Mutating a minibinder against a DUF424 domain-containing protein

The target is a DUF424 domain-containing protein from Nitrososphaerota.

Target sequence: MSYWMKMHRSLTGEVVVAVCDSELLGLRLRVRDGYEVSVSPDFYMGRVVDWEGVKRAMEGATIINLLGNDVVSRAISEGLVCESACIEVGGIKHVQLFR

Starting binder sequence: NRILALSREAAERVVDEVMRELGYSEEDRRAAVRDVIEALREAAERGGERNLLRRMIALLTRGALGTSILKRPGWLEDVQEIFDRLAEAAQ

Here is the predicted structure of the unmutated complex.
């Protein structure tokens, strides 16, 4: 029930909140055609938060990037994300939101 | 919106030039050009670029399949630089 979360801020006011399930960091995900990609620490590895910390960070974001079956399912169950907006990356749920 | 008035070739040239100046490889530049052109196409289809910078960021950060631009610290400033240079070229 913990997540890696990193906030990326531009000088012009963009706030990107990147969240992944904690167990995914640094793992390789198999893409459909057999390629593997890494869950990038430079993008996701900020600090460890619980779900309430994720929700709080999302309130301040202009772009939200969620990767993981746990964090995406939590966002769907709370009505923050439509299931139809999600894709899968190597069997792992992924979604981006714009504010 | 003036960025959307750029020809495809002009936009591609700007993106490639900026990324070359920033030190990205040829492979990374090609990936970024593809993503930025897709963002411009999507913005044109929606009738504007109100959130073009956000669209560019989203495409360049799409999941674990993210582009090569995510390989280094400062990537968000790099995307901002690309956007600013497109806006400059469109004036």
């Amino acid at each position: 029930m913990s997540y890696w979360m990193k906030m990326h801020r531009s000088l012009t006011g963009e706030v990107v909140v990147a969240v992944c399930d904690s167990e995914l960091l640094g793992l390789r995900l198999r893409v459909r055609d057999g390629y593997e990609v890494s869950v990038s620490p430079d993008f996701y590895m900020g600090r460890v938060v619980d779900w309430e910390g994720v929700k709080r960070a999302m309130e301040g974001a202009t772009i939200i990037n969620l990767l993981g079956n746990d964090v995406v399912s939590r966002a769907i169950s709370e009505g923050l994300v439509c299931e139809s907006a999600c894709i899968e990356v190597g069997g792992i749920k992924h979604v981006q939101l714009f504010r | 919106n003036r960025i959307l008035a750029l020809s495809r070739e002009a936009a591609e040239r700007v993106v490639d030039e900026v990324m070359r100046e920033l030190g990205y490889s040829e492979e990374d530049r090609r990936a970024a050009v593809r993503d930025v052109i897709e963002a411009l196409r999507e913005a044109a289809e929606r009738g504007g670029e109100r959130n073009l910078l956000r669209r560019m960021i989203a495409l360049l950060t799409r999941g674990a399949l993210g582009t090569s631009i995510l390989k280094r610290p400062g990537w968000l400033e790099d995307v901002q630089e690309i956007f600013d240079r497109l806006a400059e070229a469109a004036q």

All structures and binding outcomes here are computed, not measured.

Round 1. Mutating binder leucine 53 to serine and tryptophan 75 to tyrosine appears to impair predicted binding. In the starting baseline, Leu53 rests against target Glu14, while Trp75 hydrogen-bonds to target His8 and lies against His8 and Phe43. Both replacements are smaller and may cover less surface, but the variant has no reliable pose to inspect. Neither is kept.

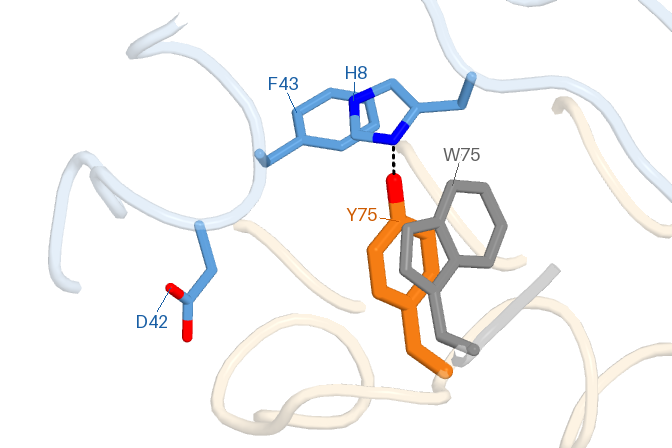
Binder tryptophan 75 to tyrosine near target His8, Asp42 and Phe43, with the old side chain gray, the new one orange and target residues blue. Each close-up shows one of several predicted models, with close polar atoms joined by dashes; the text follows the consensus of the predictions, so the two can differ.

Round 2. With binder leucine 65 changed to phenylalanine and arginine 72 to lysine, predicted affinity stays about level. Phe65 meets target Val37 as the leucine does, and Lys72 gives up only a faint touch on target Asp42. New contacts with target Ser10, Leu11 and Tyr44 may offset lost ones with Glu14 and Phe43. The baseline stands.

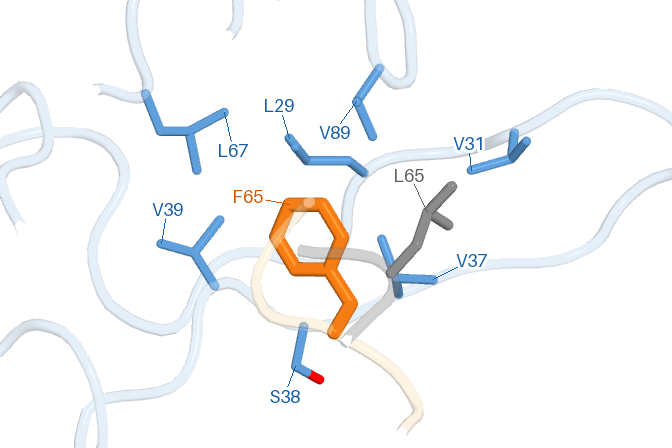
Binder leucine 65 to phenylalanine among target Val37, Leu67 and Val89.

Round 3. Under the binder mutations asparagine 51 to serine, leucine 59 to isoleucine and leucine 65 to histidine, modelled binding is better. Ser51 now grazes target Glu14, position 59 has no lasting contact in either form, and His65 loses the leucine's hold on target Val37. These contacts do not explain the gain. All three mutations enter the baseline.

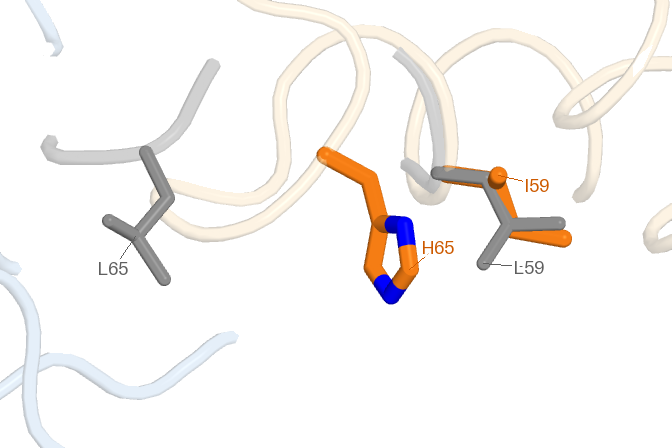
Binder leucine 65 to histidine and leucine 59 to isoleucine, with the old binder laid onto the new pose.

Round 4. Changing binder histidine 65 to phenylalanine, isoleucine 69 to leucine and arginine 72 to lysine appears to have little effect on predicted binding. Phe65 settles against target Val37 and Tyr44, suitable neighbors for a nonpolar ring, while Leu69 and Lys72 make no consistent contact. Elsewhere, binder Leu76 and Glu77 gain packing, but binder Leu70 loses a backbone hydrogen bond to target Ser40. The baseline is unchanged.

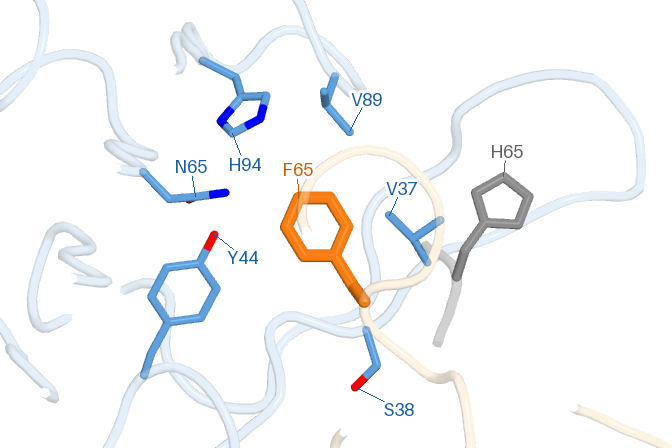
Binder histidine 65 to phenylalanine near target Val37, Tyr44 and His94, with the old binder laid onto the new pose.

Round 5. If binder threonine 61 becomes histidine and leucine 76 becomes glutamine, predicted affinity falls sharply, and no dependable pose emerges. Baseline Thr61 touches target Phe43 and hydrogen-bonds to target Gln96 and, through its backbone, Asn65. Leu76 lies along the target strand from His8 to Ser10. A ring may crowd the first site and a polar amide may suit the second poorly. Both are dropped.

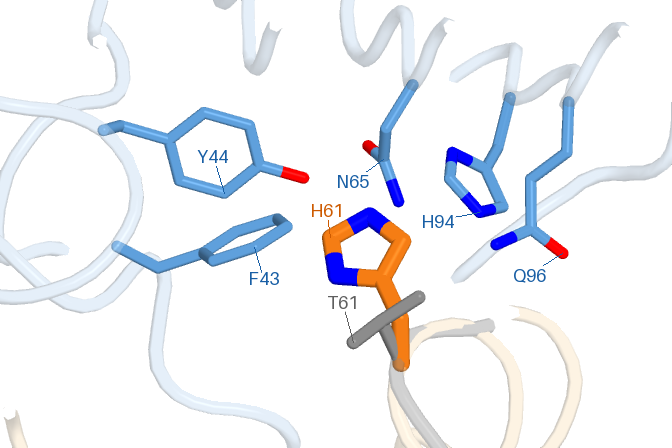
Binder threonine 61 to histidine near target Phe43, Asn65 and Gln96, laid onto the earlier pose.

Round 6. Under binder isoleucine 57 to tyrosine and histidine 65 to phenylalanine, modelled binding is far worse. Baseline Ile57, in the third helix, sits against target Glu14 and Ile63, whereas His65 has no regular partner. The variant cannot be placed with confidence, so the contacts offer no explanation, although round 4 shows that Phe65 can be tolerated. The baseline stays.

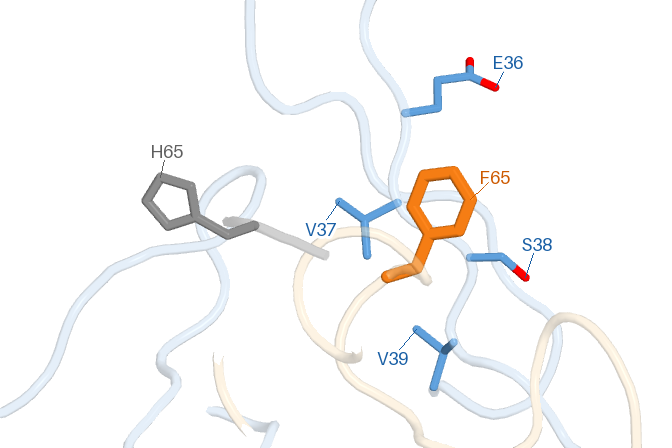
Binder histidine 65 to phenylalanine beside target Glu36 to Val39, laid onto the earlier pose.

Round 7. Mutating binder glutamate 27 to isoleucine and leucine 53 to valine appears to impair predicted binding severely. In the baseline, Glu27 in the second helix makes no stable target contact, and Leu53 only brushes target Thr12. Such marginal contacts do not account for the variant's lack of a trustworthy pose. Both replacements are beta-branched and might unsettle their helices. Neither is retained.

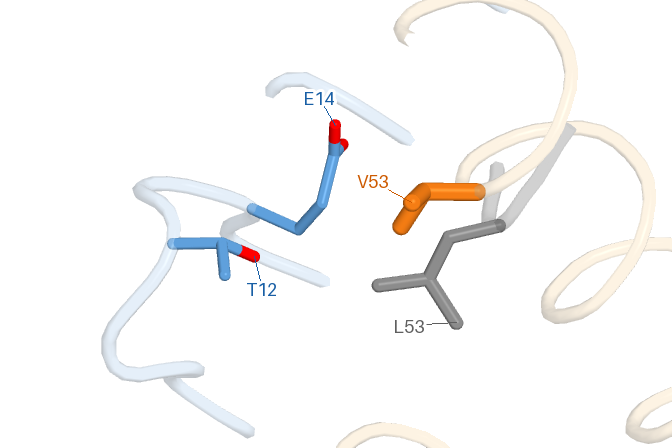
Binder leucine 53 to valine near target Thr12 and Glu14.

Round 8. With binder isoleucine 57 changed to tyrosine, histidine 65 to phenylalanine and isoleucine 69 to leucine, affinity is expected to drop steeply. This is the round 6 variant plus a mutation at a loop position without firm target contact. Again the pose is uncertain, leaving nothing to compare with Ile57's packing on target Glu14 and Ile63. The baseline holds.

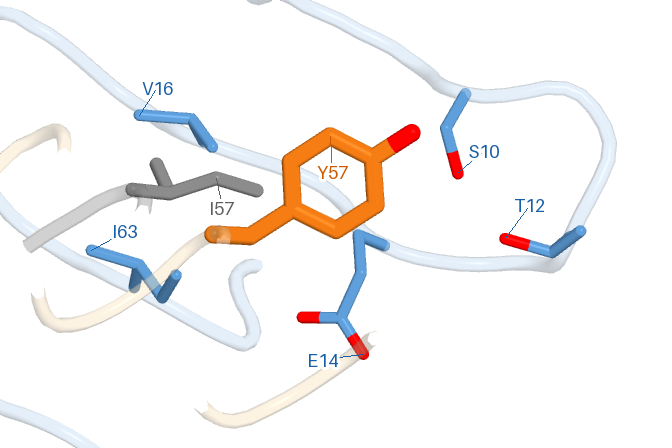
Binder isoleucine 57 to tyrosine near target Glu14, Val16 and Ile63.

Round 9. Under binder threonine 61 to tyrosine and arginine 72 to lysine, computed binding is much worse, with no convincing pose. Arg72 only skims target Asp42, whereas Thr61 engages target Phe43, Asn65 and Gln96. Together with round 5, this suggests that position 61 has little room for a ring, though neither round tests it alone. Both mutations are discarded.

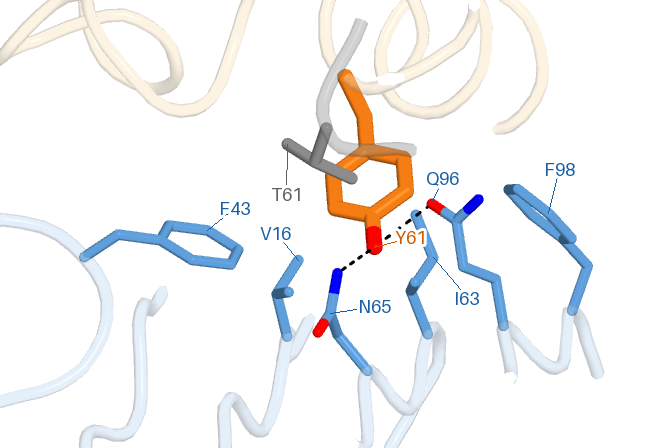
Binder threonine 61 to tyrosine among target Phe43, Asn65, Gln96 and Phe98.

Round 10. Mutating binder glycine 63 to proline appears to improve predicted binding. Gly63, in the third helix, offers only a backbone hydrogen bond to target His94. Proline exchanges that bond for packing against target Leu67, Val89 and His94, while binder Arg54 loses touch with target Ile63. The gain probably comes from covering this largely nonpolar patch. Pro63 joins the baseline.

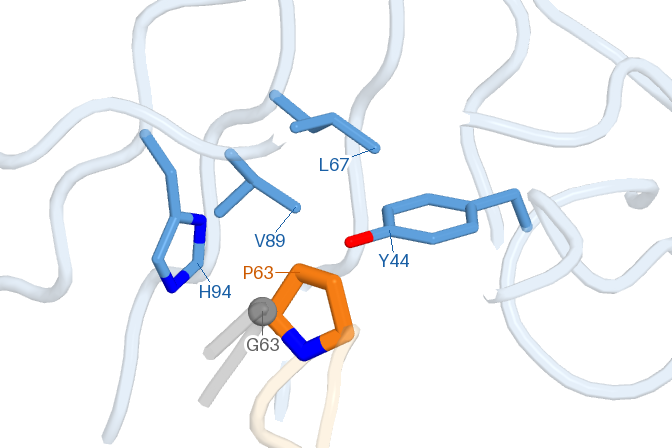
Binder glycine 63 to proline near target Leu67, Val89 and His94.

Round 11. If binder proline 63 becomes aspartate and tryptophan 75 becomes glutamine, predicted affinity decreases greatly, and the pose becomes unreliable. Aspartate would bring a charge to target Leu67 and Val89, where proline supplies hydrocarbon. Glutamine would remove the broad ring that lies against target His8 and Phe43. Either could be responsible, and neither is kept.

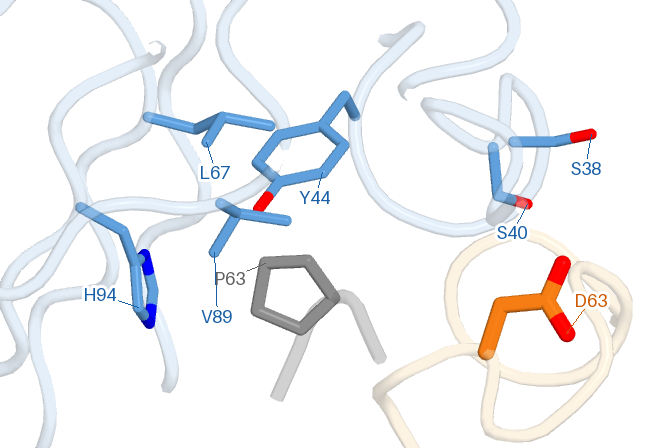
Binder proline 63 to aspartate near target Leu67, Val89 and His94, laid onto the earlier pose.

Round 12. Under binder isoleucine 57 to tyrosine and proline 63 to phenylalanine, modelled binding is better. Phe63 leaves target Leu67 but keeps Val89 and His94, reaches Val37 and Ile87, and restores the backbone hydrogen bond to His94. Tyr57 retains target Glu14 but not Ile63. Binder Arg50 gains target Arg99, while binder Trp75 loses target Phe43 and binder Gln80 loses its hydrogen bond to target Thr12. Wider nonpolar coverage is a plausible cause, though credit cannot be divided. Both mutations enter the baseline.

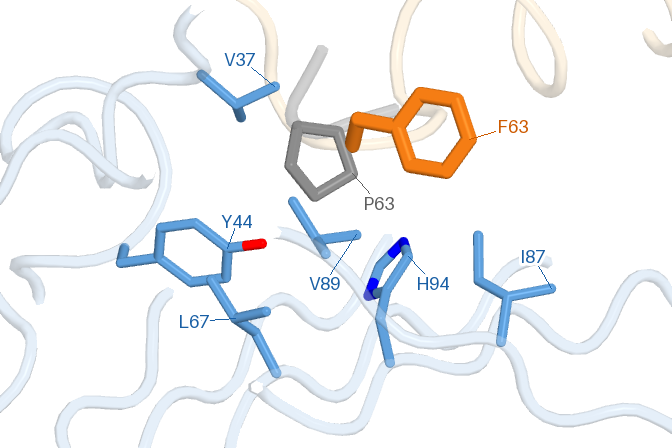
Binder proline 63 to phenylalanine among target Val37, Ile87, Val89 and His94.

Round 13. Changing binder phenylalanine 63 to glycine, histidine 65 to phenylalanine and threonine 67 to serine appears to improve predicted binding. Position 63 gives up its contacts, but Phe65 covers target Val37, Tyr44, Leu67 and His94, where His65 only grazes target Tyr35. The ring thus serves much the same patch from the neighboring loop. Curiously, this design differs from the round 6 variant only by Ser67. Position 67 has no persistent target contact in either form, so its influence may be indirect, perhaps through loop shape. All three mutations are carried forward.

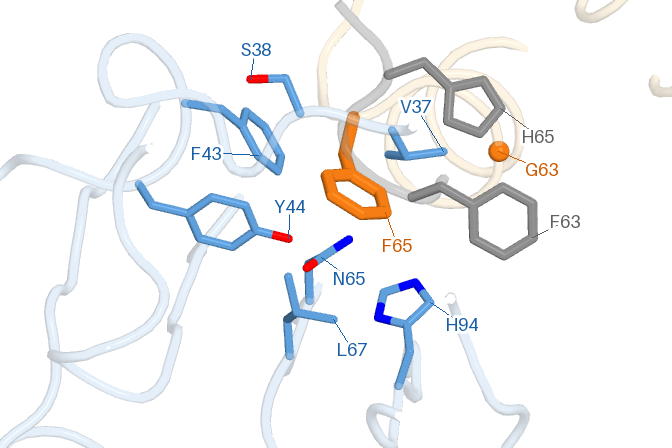
Binder histidine 65 to phenylalanine and phenylalanine 63 to glycine near target Val37, Tyr44, Leu67 and His94.

Round 14. With binder arginine 50 changed to valine, leucine 76 to valine and glutamine 80 to glutamate, affinity is expected to fall sharply, and no credible pose is found. Baseline Arg50 lies against target Phe98 and Arg99 and hydrogen-bonds to their backbone, which a valine side chain cannot do. Leu76 spans target His8, Arg9, Ser10 and Glu14, perhaps beyond valine's reach. Gln80 only brushes target Thr12. The baseline remains.

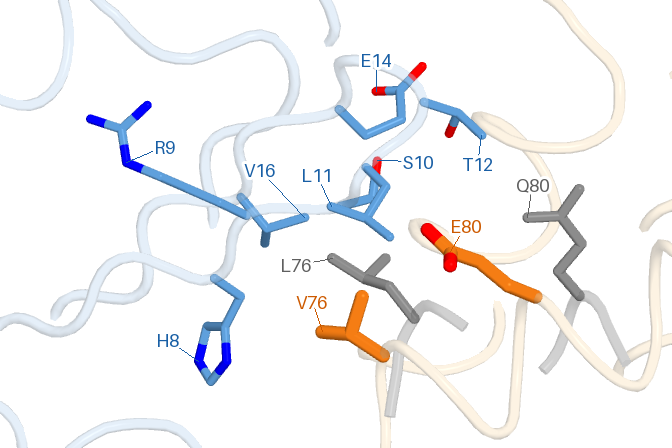
Binder leucine 76 to valine and glutamine 80 to glutamate beside target His8 to Thr12 and Glu14.

Round 15. Under binder tyrosine 57 to glutamate, phenylalanine 65 to isoleucine and lysine 71 to methionine, computed binding is far worse, with no dependable pose. Glu57 would put a like charge beside target Glu14, Ile65 removes the ring from the patch around target Val37, and Met71 removes a positive charge next to target Asp42. Any of these could contribute, and none is adopted.

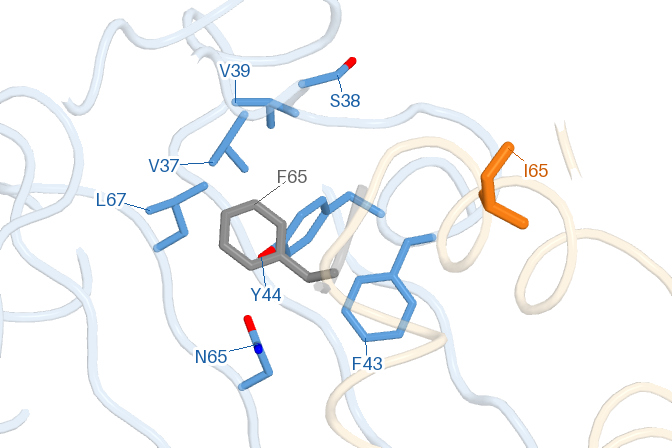
Binder phenylalanine 65 to isoleucine near target Val37, Tyr44 and Leu67, laid onto the earlier pose.

Round 16. Mutating binder leucine 53 to isoleucine and aspartate 78 to asparagine appears to impair predicted binding greatly. Neither original residue has a stable target contact, and of the replacements only Ile53 grazes target Thr12 and Glu14. Elsewhere, binder Arg62, Lys71 and Leu76 lose contacts with target Gln96, Asp42 and Glu14, respectively, while binder Phe65 gains target Val89 and binder Trp75 regains target Phe43. These shifts do not clearly explain so large a decline. The baseline is kept.

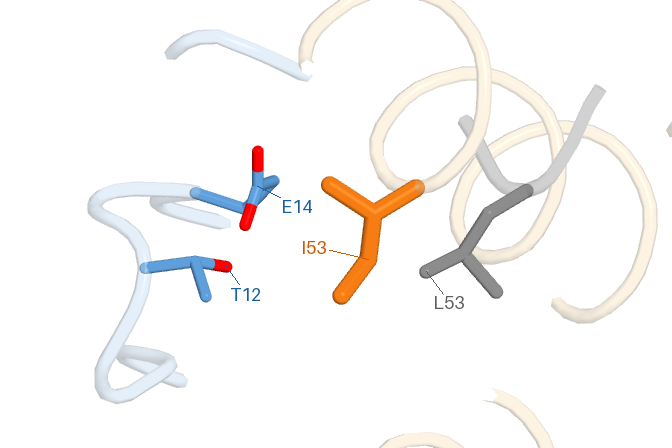
Binder leucine 53 to isoleucine near target Thr12 and Glu14.

Round 17. If binder arginine 72 becomes lysine, predicted affinity decreases steeply. Neither side chain holds the target, yet binder Arg54 loses its hydrogen bond to the backbone of target Thr62, binder Arg62 loses its backbone bond to target Gln96, and binder Leu76 leaves target Glu14. Since Lys72 is tolerated alongside other mutations in rounds 2 and 4, the effect seems indirect and dependent on context. Arg72 stays.

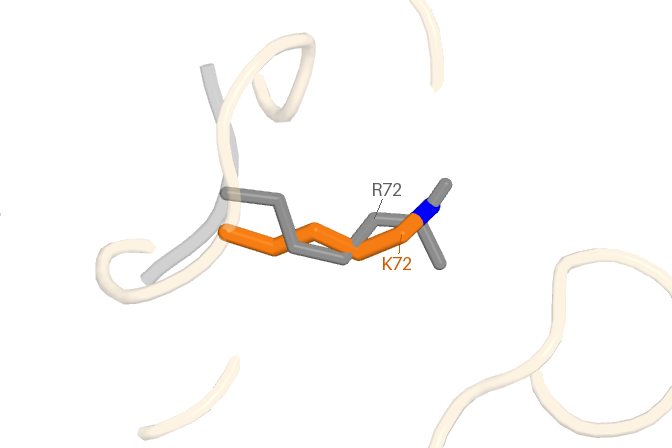
Binder arginine 72 to lysine.

The best design is the round 13 baseline, predicted to bind far better than the start and with a confidently modelled interface. Its net mutations are asparagine 51 to serine, isoleucine 57 to tyrosine, leucine 59 to isoleucine, leucine 65 to phenylalanine and threonine 67 to serine.

Final binder sequence: NRILALSREAAERVVDEVMRELGYSEEDRRAAVRDVIEALREAAERGGERSLLRRMYAILTRGAFGSSILKRPGWLEDVQEIFDRLAEAAQ

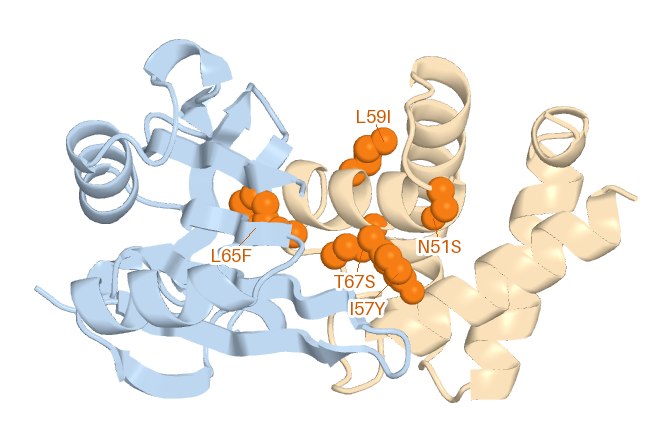
The final complex, with the target pale blue, the binder pale orange and side chains that differ from the start as orange spheres.

The predictions favor nonpolar coverage of the target patch around Val37, Leu67 and His94, supplied by proline or phenylalanine at binder position 63, or by Phe65 in the best design. Along the binder's third helix, they favor a small hydroxyl-bearing Thr61 beside target Phe43, Asn65 and Gln96, with the backbones of Ala58 and Arg62 also bonding to Gln96. Binder Arg50 and Arg54 provide long hydrogen-bond donors for the backbone at the target's C-terminal end, and Arg54 forms a salt bridge with target Glu14, against which binder Tyr57 also rests. Binder Lys71 offers a positive charge near target Asp42. From the fourth helix, bulky Trp75 and Leu76 cover the target strand around His8, and Glu77 reaches target Ser10 and Leu11.

The predictions disfavor rings at binder position 61, acidic residues at 57 or 63, and smaller or more polar residues at 75 and 76, although each was tried only alongside other mutations. They also favor keeping binder Leu53, Ser67 and Arg72 despite their lack of steady target contact, since variants with even conservative swaps at those positions can fare much worse.